Substitutions in an antibody Fv against a Lentzea anti-sigma factor antagonist

The target is an anti-sigma factor antagonist from Lentzea: MRMSEHVPDVPDSVTATEVDGVPVVRVTGEVDEHTVEPIRSALTAQFDRHSPAIVLDLCATTFFGSTGLSVLVESQQRAENQDVVFAVVAPQRAVLRPMAVTGVDRVVHVHQTLPDALAAVRIQLVS

The starting Fv, numbered sequentially along each chain: VH: EVQLEESGPELVKPGASVKISCKASGYTFPLQYVNWLRQKPGQGLEWIGWVFDDITNYNEKFKDKATLTADTSSSIVYMHLSSLTSDDNAVYFCTRLPVDVDKAYWGEGTLLTVSS VL: DILMTQTPLSLPVSLGDQASISCRSSQSLLHSNGNDNLEWYLQKPGQSPTLLIYKASKQISGVPDRFSGSGSGTDFTLKISRVEAEDLGVYYCFQQSSNSGTFGAGTKLEVK

Modelled complex:
């Protein structure tokens, strides 16, 4: 991973945690061709484990470029193929606007908050 | 204003292939989620598949018939149709389906006629 | 594949009547964020389809208020409160996921 030349207040990062038994991949900072591969790798690891649900939390994302959109589309497609509940959290314009202007929001649906996404995931898993 | 401009009508022989293009203009973002549909004379709409950059998905009916590609740098999406028969006679549409509060954008349609 | 069943296939009306068109899917179209991925289109003769309703109930800008969509999960309805001559044509419901897309067979709205 390339360190930013700036020493920003919040460096770019990808972390994988669990919240209430649900895997959560959290992204901080910019999402572009230089930063996307750790995100793809973290999501792939959850899919490879056959987790019944995965949450991608983009709340701390500050820029969301075309490579991020591609990751959303491919992840949603893989989730449907594996019967995995895939939920995305993104309240901010930096993520929502690129999704809207490209039409990606047609097939990738987002939640406003992590609690909303987790609640929705748990309901879907009981079914 | 966003526009989708399809290539012109095609008249081909059975067994031939054709490549239909769909050029997008007026977009502020280089990638677009594009669907392809067809409509045979007097019939309803059928979904062929979609393309987003190098990611595609196809209706199983069209897996061996259609190949979708995108040239993001030129904002052109292509549909290649192979092994054509008269069963492929139709108008083929490209479309960018809606964003949250905005318009769906449709090409004018490409008439394909496969003649014996 | 998700099957979309429209009823009726033909709907003769008098102008000014209310019209109601049903669409039923073989699987739930409800996403975890509460949206149904269901759309309604109108195609007039010789024209490309135009989108009326998306996410089951949301009107596209410029669509008259007399069009309304309702339903969730597997059962969806398009209503036209007072049919006008410009509303005549074939109505399609459509679902799309990242892995599939299916049109209903269409409902022809026509004058009695």
């Amino acid at each position: 991973m390339r360190m930013s030349e700036h020493v920003p207040d919040v460096p770019d990062s990808v972390t994988a945690t669990e919240v209430d038994g649900v895997p959560v991949v959290r992204v901080t900072g910019e999402v572009d061709e230089h930063t996307v591969e750790p995100i793809r790798s973290a999501l792939t690891a959850q899919f490879d484990r056959h987790s019944p649900a995965i949450v991608l939390d983009l709340c701390a994302t500050t820029f969301f470029g075309s490579t991020g959109l591609s990751v959303l589309v491919e992840s949603q497609q893989r989730a449907e193929n594996q019967d995995v509940v895939f939920a995305v959290v993104a309240p901010q314009r930096a993520v929502l606007r690129p999704m809207a202007v490209t039409g990606v929001d047609r097939v990738v649906h987002v939640h406003q908050t992590l609690p909303d996404a987790l609640a929705a995931v748990r309901i879907q898993l009981v079914s | 204003e966003v526009q989708l401009e399809e290539s012109g009508p095609e008249l081909v022989k059975p067994g031939a292939s054709v490549k239909i293009s769909c050029k997008a203009s007026g977009y502020t973002f280089p990638l677009q989620y594009v669907n392809w549909l067809r409509q045979k004379p007097g019939q309803g709409l059928e979904w062929i598949g979609w393309v987003f950059d190098d990611i595609t998905n196809y209706n199983e009916k069209f897996k061996d018939k259609a190949t979708l590609t995108a040239d993001t740098s030129s904002s052109i999406v292509y549909m290649h149709l192979s092994s054509l028969t008269s069963d492929d006679n139709a108008v083929y549409f490209c479309t960018r389906l809606p964003v949250d509060v905005d318009k769906a954008y449709w090409g004018e349609g490409t008439l394909l006629t496969v003649s014996s | 594949d998700i099957l979309m069943t429209q009823t009726p296939l033909s709907l003769p009306v008098s102008l000014g009547d209310q019209a109601s068109i049903s669409c039923r899917s073989s699987q739930s179209l409800l996403h975890s964020n509460g949206n149904d991925n269901l759309e309604w289109y109108l195609q007039k003769p010789g024209q490309s389809p135009t989108l009326l309703i998306y996410k089951a109930s949301k009107q596209i800008s410029g669509v008259p208020d007399r069009f309304s969509g309702s339903g969730s999960g597997t059962d969806f309805t398009l209503k036209i409160s007072r049919v006008e001559a410009e509303d005549l044509g074939v109505y399609y419901c459509f679902q799309q996921s990242s892995n599939s897309g299916t049109f209903g067979a269409g409902t022809k709205l026509e004058v009695k």

All structures and binding effects here are computed predictions, with no input from experiment.

Round 1 pairs VH p.Phe52Gly with VL p.Gln96Lys. The phenylalanine lies against target Leu69, Ser70, Val73 and Val104, and the glutamine against target Val107. The variant ranks far worse, and no reliable pose emerges. Stripping a ring from a hydrophobic patch is probably costly, though a new charge beside a valine could also hurt.

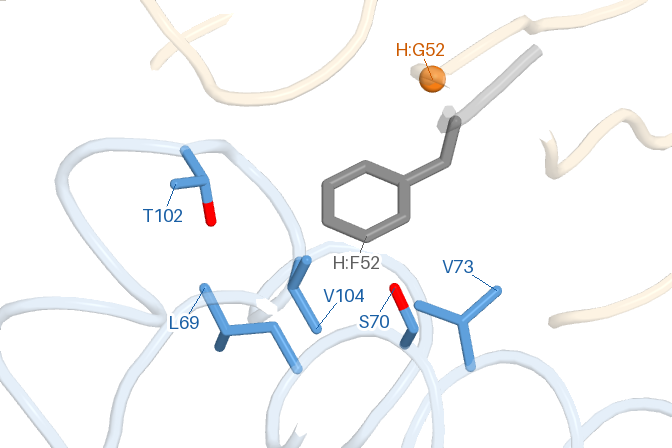
VH p.Phe52Gly overlaid on the parent pose near target Leu69, Val73 and Val104, with the old side chain gray, the new residue orange and the target blue. Only one of the repeated predictions is pictured each time, with dashes for its possible hydrogen bonds; a bond that most other predictions lack is treated as absent in the text.

Round 2 tries VH p.Phe52Thr/p.Val99Ile, replacing the same ring and a valine that grazes target Ala100, Val101 and Asp105. This is expected to reduce affinity. The pose shifts: the threonine hydrogen-bonds to the backbone of target Thr102, the isoleucine meets target Val101 and Gly103, and VH Phe29 loses contacts. Threonine may be too small and polar for the patch.

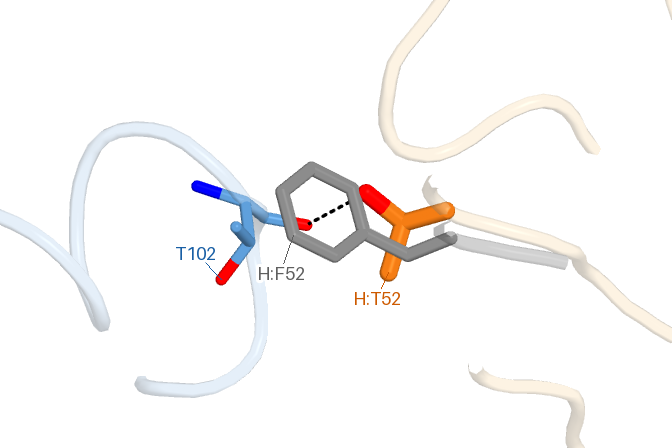
VH p.Phe52Thr beside target Thr102, with the parent overlaid on the new pose.

Round 3 combines VH p.Tyr33Asp and VL p.Asn35Tyr. VH Tyr33 shares a backbone hydrogen bond with target Thr102 and covers Gly103 and Val107, while VL Asn35 skims target His109. The pair is predicted to be strongly deleterious. There is no dependable pose to inspect, but burying a carboxylate against nonpolar residues is a plausible cause.

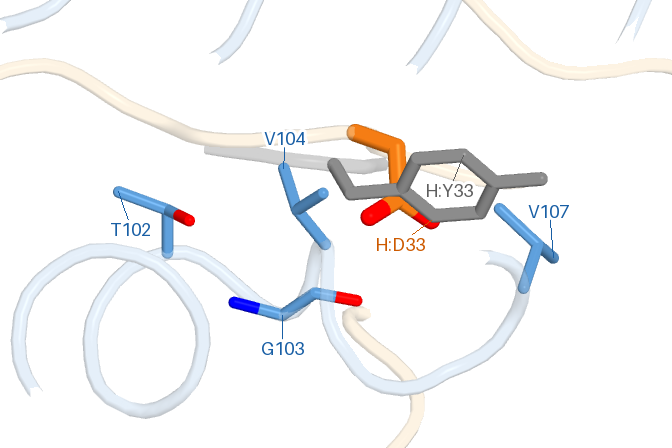
VH p.Tyr33Asp on the parent pose, near target Thr102, Gly103 and Val107.

In round 4, VH p.Phe29Lys accompanies VL p.Asn37Phe. VH Phe29 nestles among target Ser66, Leu69, Pro98, Val101 and Thr102, and VL Asn37 brushes target Arg106 and His109. The result is a far poorer predicted binder, with uncertain placement. Charged lysine probably suits that largely nonpolar site badly.

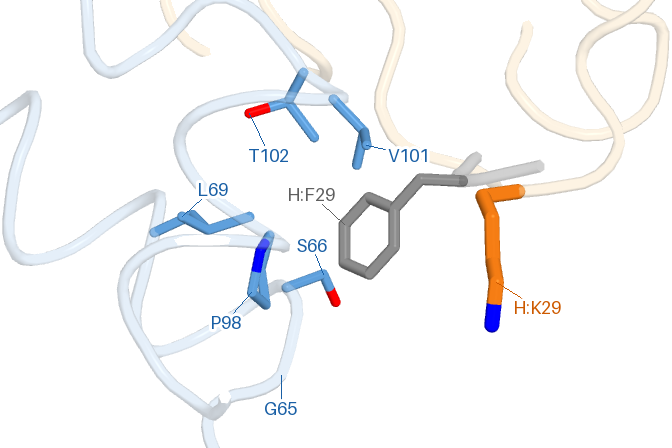
VH p.Phe29Lys on the parent pose, among target Leu69, Pro98, Val101 and Thr102.

Round 5 makes VL p.Ser32Thr/p.Ser97Phe, at serines that hydrogen-bond to target His111 and Glu80, respectively. The change is predicted to be neutral, and the starting design remains the parent sequence. Threonine keeps a hydroxyl and the His111 bond, whereas phenylalanine finds no lasting partner. New bonds elsewhere to target Arg106 may offset the loss at Glu80.

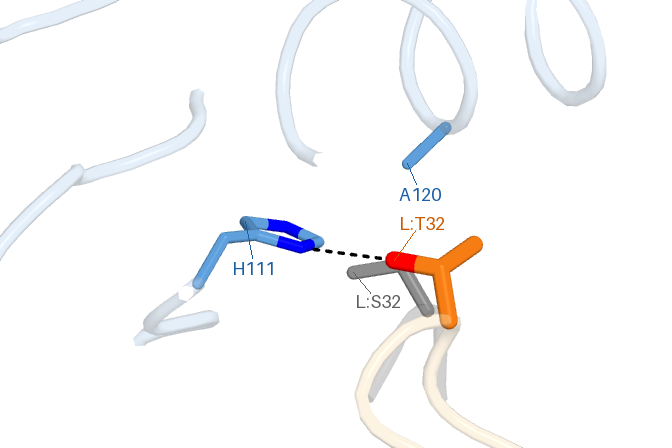
VL p.Ser32Thr beside target His111 and Ala120, with the parent overlaid on the new pose.

Round 6 introduces VL p.Ser98Ala/p.Asn99Thr in CDR-L3. Both old residues hydrogen-bond to target Glu80 and the Gln77 backbone, and the asparagine also bonds to target Asn81. The variant ranks better and becomes the parent sequence. Both new residues rest on Gln77 and Glu80 and keep their backbone bonds to Glu80, which the threonine hydroxyl also engages. Compact side chains may fit this helix closely enough to outweigh the lost hydrogen bonds.

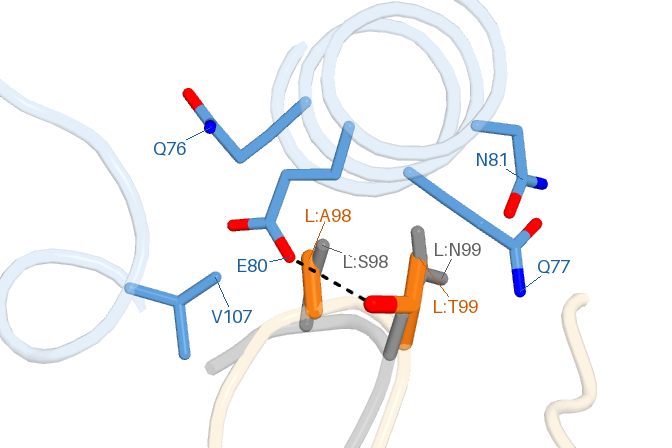
VL p.Ser98Ala/p.Asn99Thr with target Gln76, Gln77, Glu80 and Asn81.

Round 7 joins VH p.Trp50Gln to VL p.Asn37Met. In the new parent, the tryptophan contacts target Val73 and the asparagine bonds to the backbone of target Arg106. Affinity is expected to fall sharply. The Fv adopts a different pose, with glutamine bonding to Arg106 and methionine against target Val107. The old residues may have helped fix its orientation.

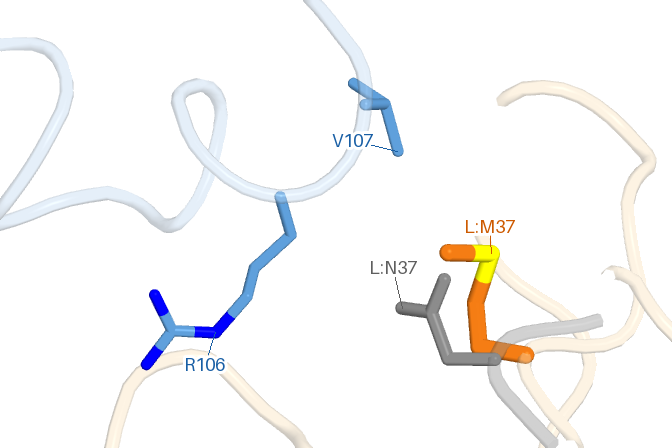
VL p.Asn37Met near target Arg106 and Val107, with the parent overlaid on the new pose.

Round 8 tests VH p.Phe29Gly with VL p.Ser32Ala. The ring sits on target Leu69, Val101 and Thr102, and the serine now bonds to target His109. This design ranks worse. Glycine makes no persistent contact, while alanine lies against target Ala120 and Gln124. Lost hydrophobic burial, the missing hydroxyl or both could be responsible.

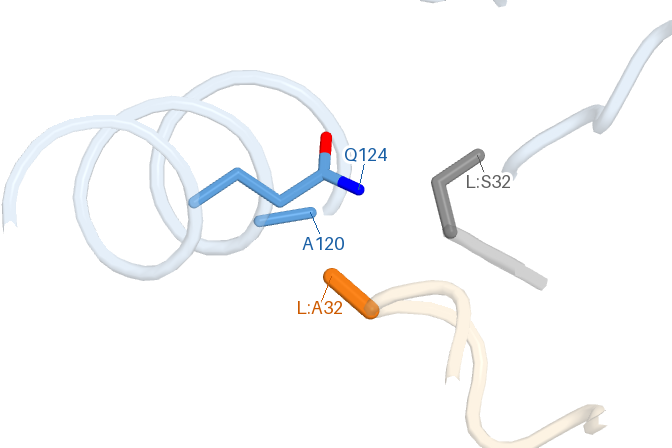
VL p.Ser32Ala near target Ala120 and Gln124, with the parent overlaid on the new pose.

Round 9, VL p.Ser32Ala/p.Thr99Tyr, changes that serine again, along with the threonine that meets target Gln77 and bonds to Glu80. The predicted effect is strongly deleterious. Alanine sits as in round 8, and tyrosine touches Glu80 without hydrogen bonding. A bulky ring may fit poorly against this helix, although neither substitution is tested alone.

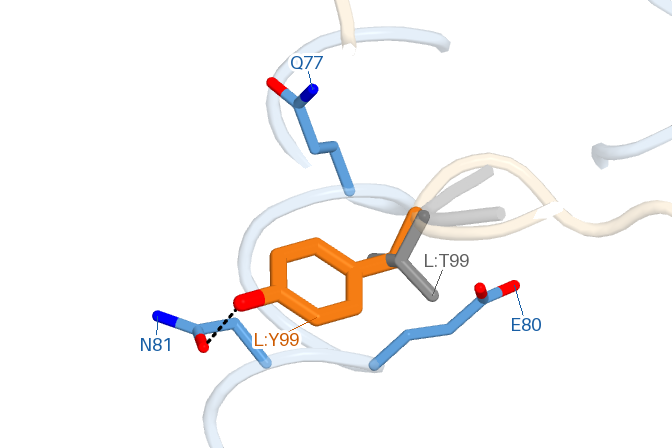
VL p.Thr99Tyr with target Gln77, Glu80 and Asn81.

Round 10 makes VH p.Leu31Phe/p.Phe52Leu. The old leucine contacts target Ser66, and the old ring covers target Leu69, Val73, Thr102 and Val104. The swap yields a poorer predicted binder. VH Phe31 extends to Leu69 and Thr102, but VH Leu52 scarcely reaches the target. Hydrophobicity alone seems insufficient at VH 52, where ring size and shape may matter.

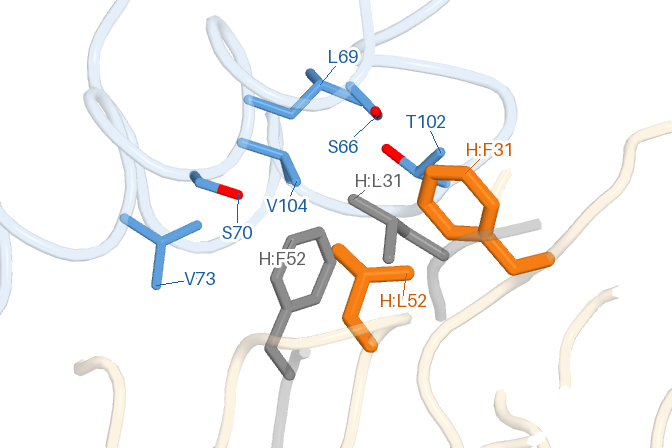
VH p.Leu31Phe/p.Phe52Leu with target Ser66, Leu69, Val73, Thr102 and Val104.

Round 11 brings VH p.Gln32Phe/p.Ile55Arg. The glutamine bonds to the backbone of target Val101, and the isoleucine lies along target Ser70, Val73 and Glu74. The variant ranks far worse and cannot be placed reliably. Phenylalanine cannot supply that side-chain bond, and arginine may pack poorly despite the nearby glutamate.

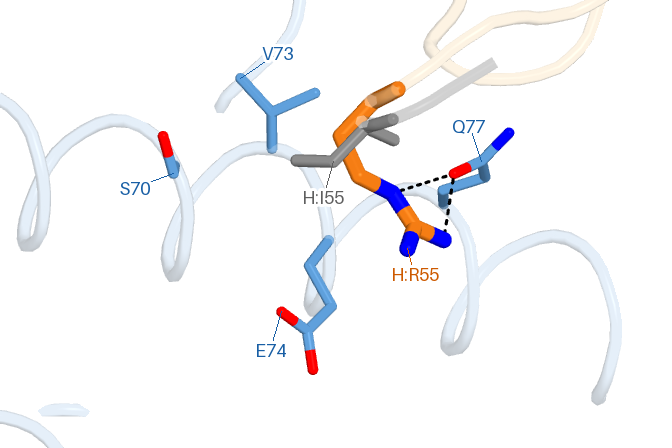
VH p.Ile55Arg with target Ser70, Val73, Glu74 and Gln77.

Round 12 applies VH p.Tyr33Asp/p.Asn57Asp. Here the tyrosine spans target Val73, Gly103, Val104 and Val107, while the asparagine lightly contacts target Gln77. The pair is expected to reduce affinity greatly. No convincing pose results, as in round 3, casting suspicion on the aspartate at VH 33 common to both.

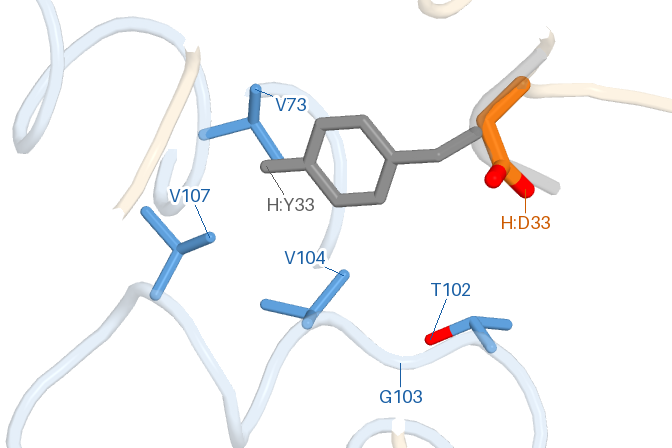
VH p.Tyr33Asp on the parent pose, near target Val73, Gly103, Val104 and Val107.

Round 13 alters CDR-H3 with VH p.Pro98Asp/p.Asp100Glu. The proline only grazes target Arg106, and VH Asp100 has no stable partner. Together they are predicted to be beneficial, and both enter the parent sequence. The new residues contact target Val101, VH Glu100 forms a salt bridge with target Arg93, and VH Val99 gains a backbone bond to target Ala100. Glutamate's longer reach may help, as may freeing the loop from proline.

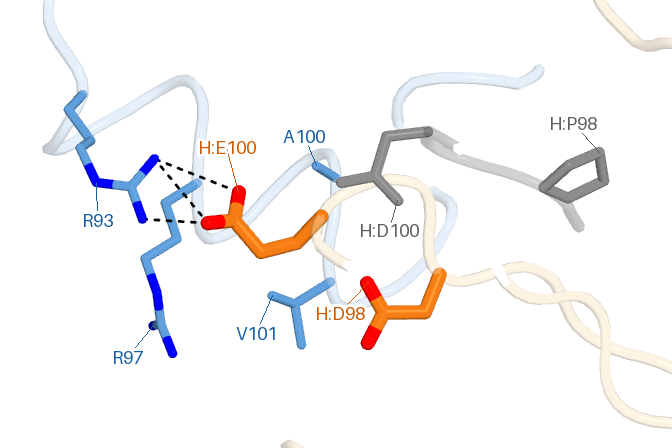
VH p.Pro98Asp/p.Asp100Glu near target Arg93, Arg97, Ala100 and Val101, with the parent overlaid on the new pose.

Round 14 couples VH p.Leu97Met with VL p.Asn33Asp. The leucine leans on target Arg106, and the asparagine contacts target His109 and His111 while bonding to the Val110 backbone. This is a much poorer predicted binder. Methionine nearly loses Arg106, and aspartate disengages, perhaps because it lacks asparagine's hydrogen-bond donor.

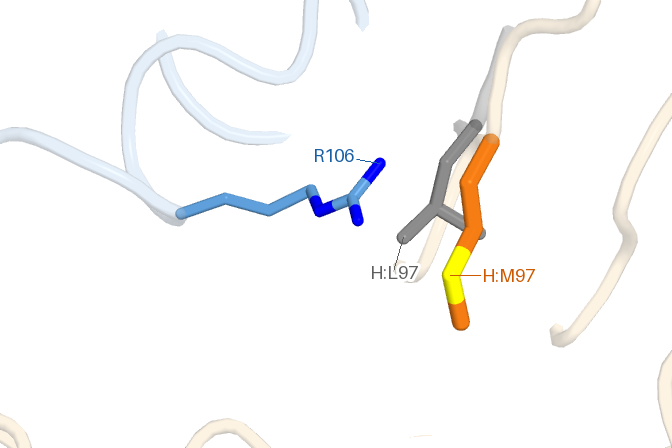
VH p.Leu97Met beside target Arg106.

Round 15 combines VH p.Leu97Ile, at the same leucine, with VL p.Ser97Asn, at a serine bonded to target Glu80. It ranks far worse. Isoleucine retains contact with target Arg106, but asparagine loses the Glu80 bond, and other VL bonds to target His109 and Asp105 disappear. These losses may outweigh a new salt bridge from VH Glu100 to target Arg97. Losing the serine's bond was tolerated in round 5, so that alone is an unlikely explanation.

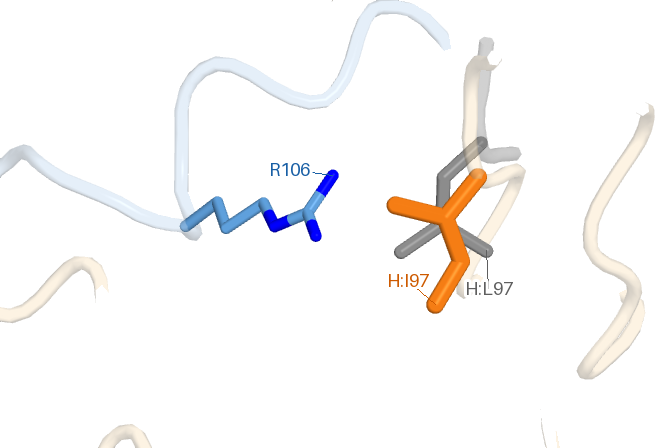
VH p.Leu97Ile beside target Arg106.

Round 16 tries VH p.Leu31Val/p.Val99Ser. The leucine touches target Ser66, and the old valine rests on target Ala100, bonding backbone to backbone. The pair is expected to enhance affinity and is carried forward. VH Val31 still meets Ser66, while VH Ser99 keeps the backbone bond and adds a hydrogen bond to target Asp105. A hydroxyl plausibly suits that acidic neighbor, though the substitutions' contributions cannot be separated.

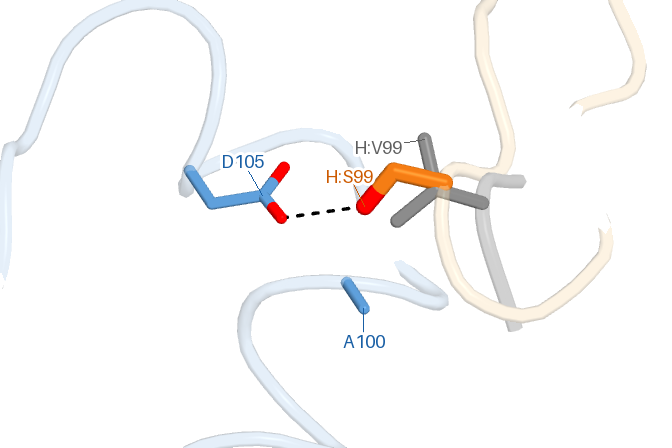
VH p.Val99Ser with target Ala100 and Asp105.

The best design carries VH p.Leu31Val/p.Pro98Asp/p.Val99Ser/p.Asp100Glu and VL p.Ser98Ala/p.Asn99Thr, and it ranks far better than the start.

Its sequence: VH: EVQLEESGPELVKPGASVKISCKASGYTFPVQYVNWLRQKPGQGLEWIGWVFDDITNYNEKFKDKATLTADTSSSIVYMHLSSLTSDDNAVYFCTRLDSEVDKAYWGEGTLLTVSS VL: DILMTQTPLSLPVSLGDQASISCRSSQSLLHSNGNDNLEWYLQKPGQSPTLLIYKASKQISGVPDRFSGSGSGTDFTLKISRVEAEDLGVYYCFQQSATSGTFGAGTKLEVK

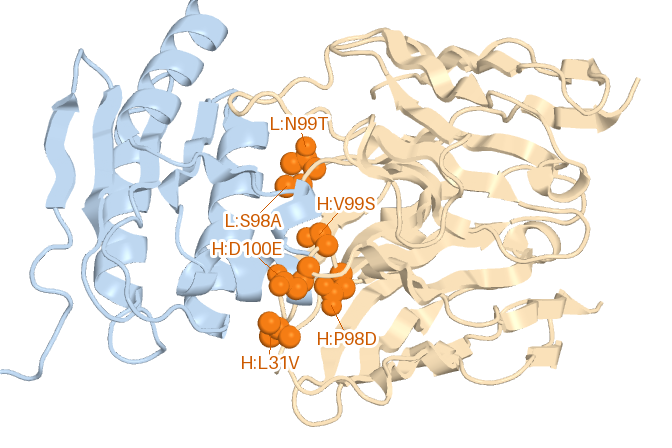
The final complex, with the target pale blue, the binder pale orange and side chains that differ from the start as orange spheres.

Because substitutions come in pairs, preferences at single positions remain inferences. The predictions favor keeping aromatic VH Phe29, Tyr33, Trp50 and Phe52, together with VH Ile55, over the hydrophobic target surface around Leu69, Val73, Val104 and Val107. Every variant that shrinks one of these residues or gives it a charge ranks worse.

Around that core, the predictions favor well-matched polar groups: a long acidic side chain at VH 100 for target Arg93, accompanied by VH Asp98, and a small hydroxyl at VH 99 for target Asp105, accompanied by VH Val31. Compact VL Ala98 and Thr99 appear to suit the target helix at Gln77 and Glu80, where a bulky ring at VL 99 looks unfavorable. They also favor retaining VH Leu97 and VL Asn37 beside target Arg106, and a hydroxyl at VL 32 and a neutral amide at VL 33 along the target strand from His109 to His111.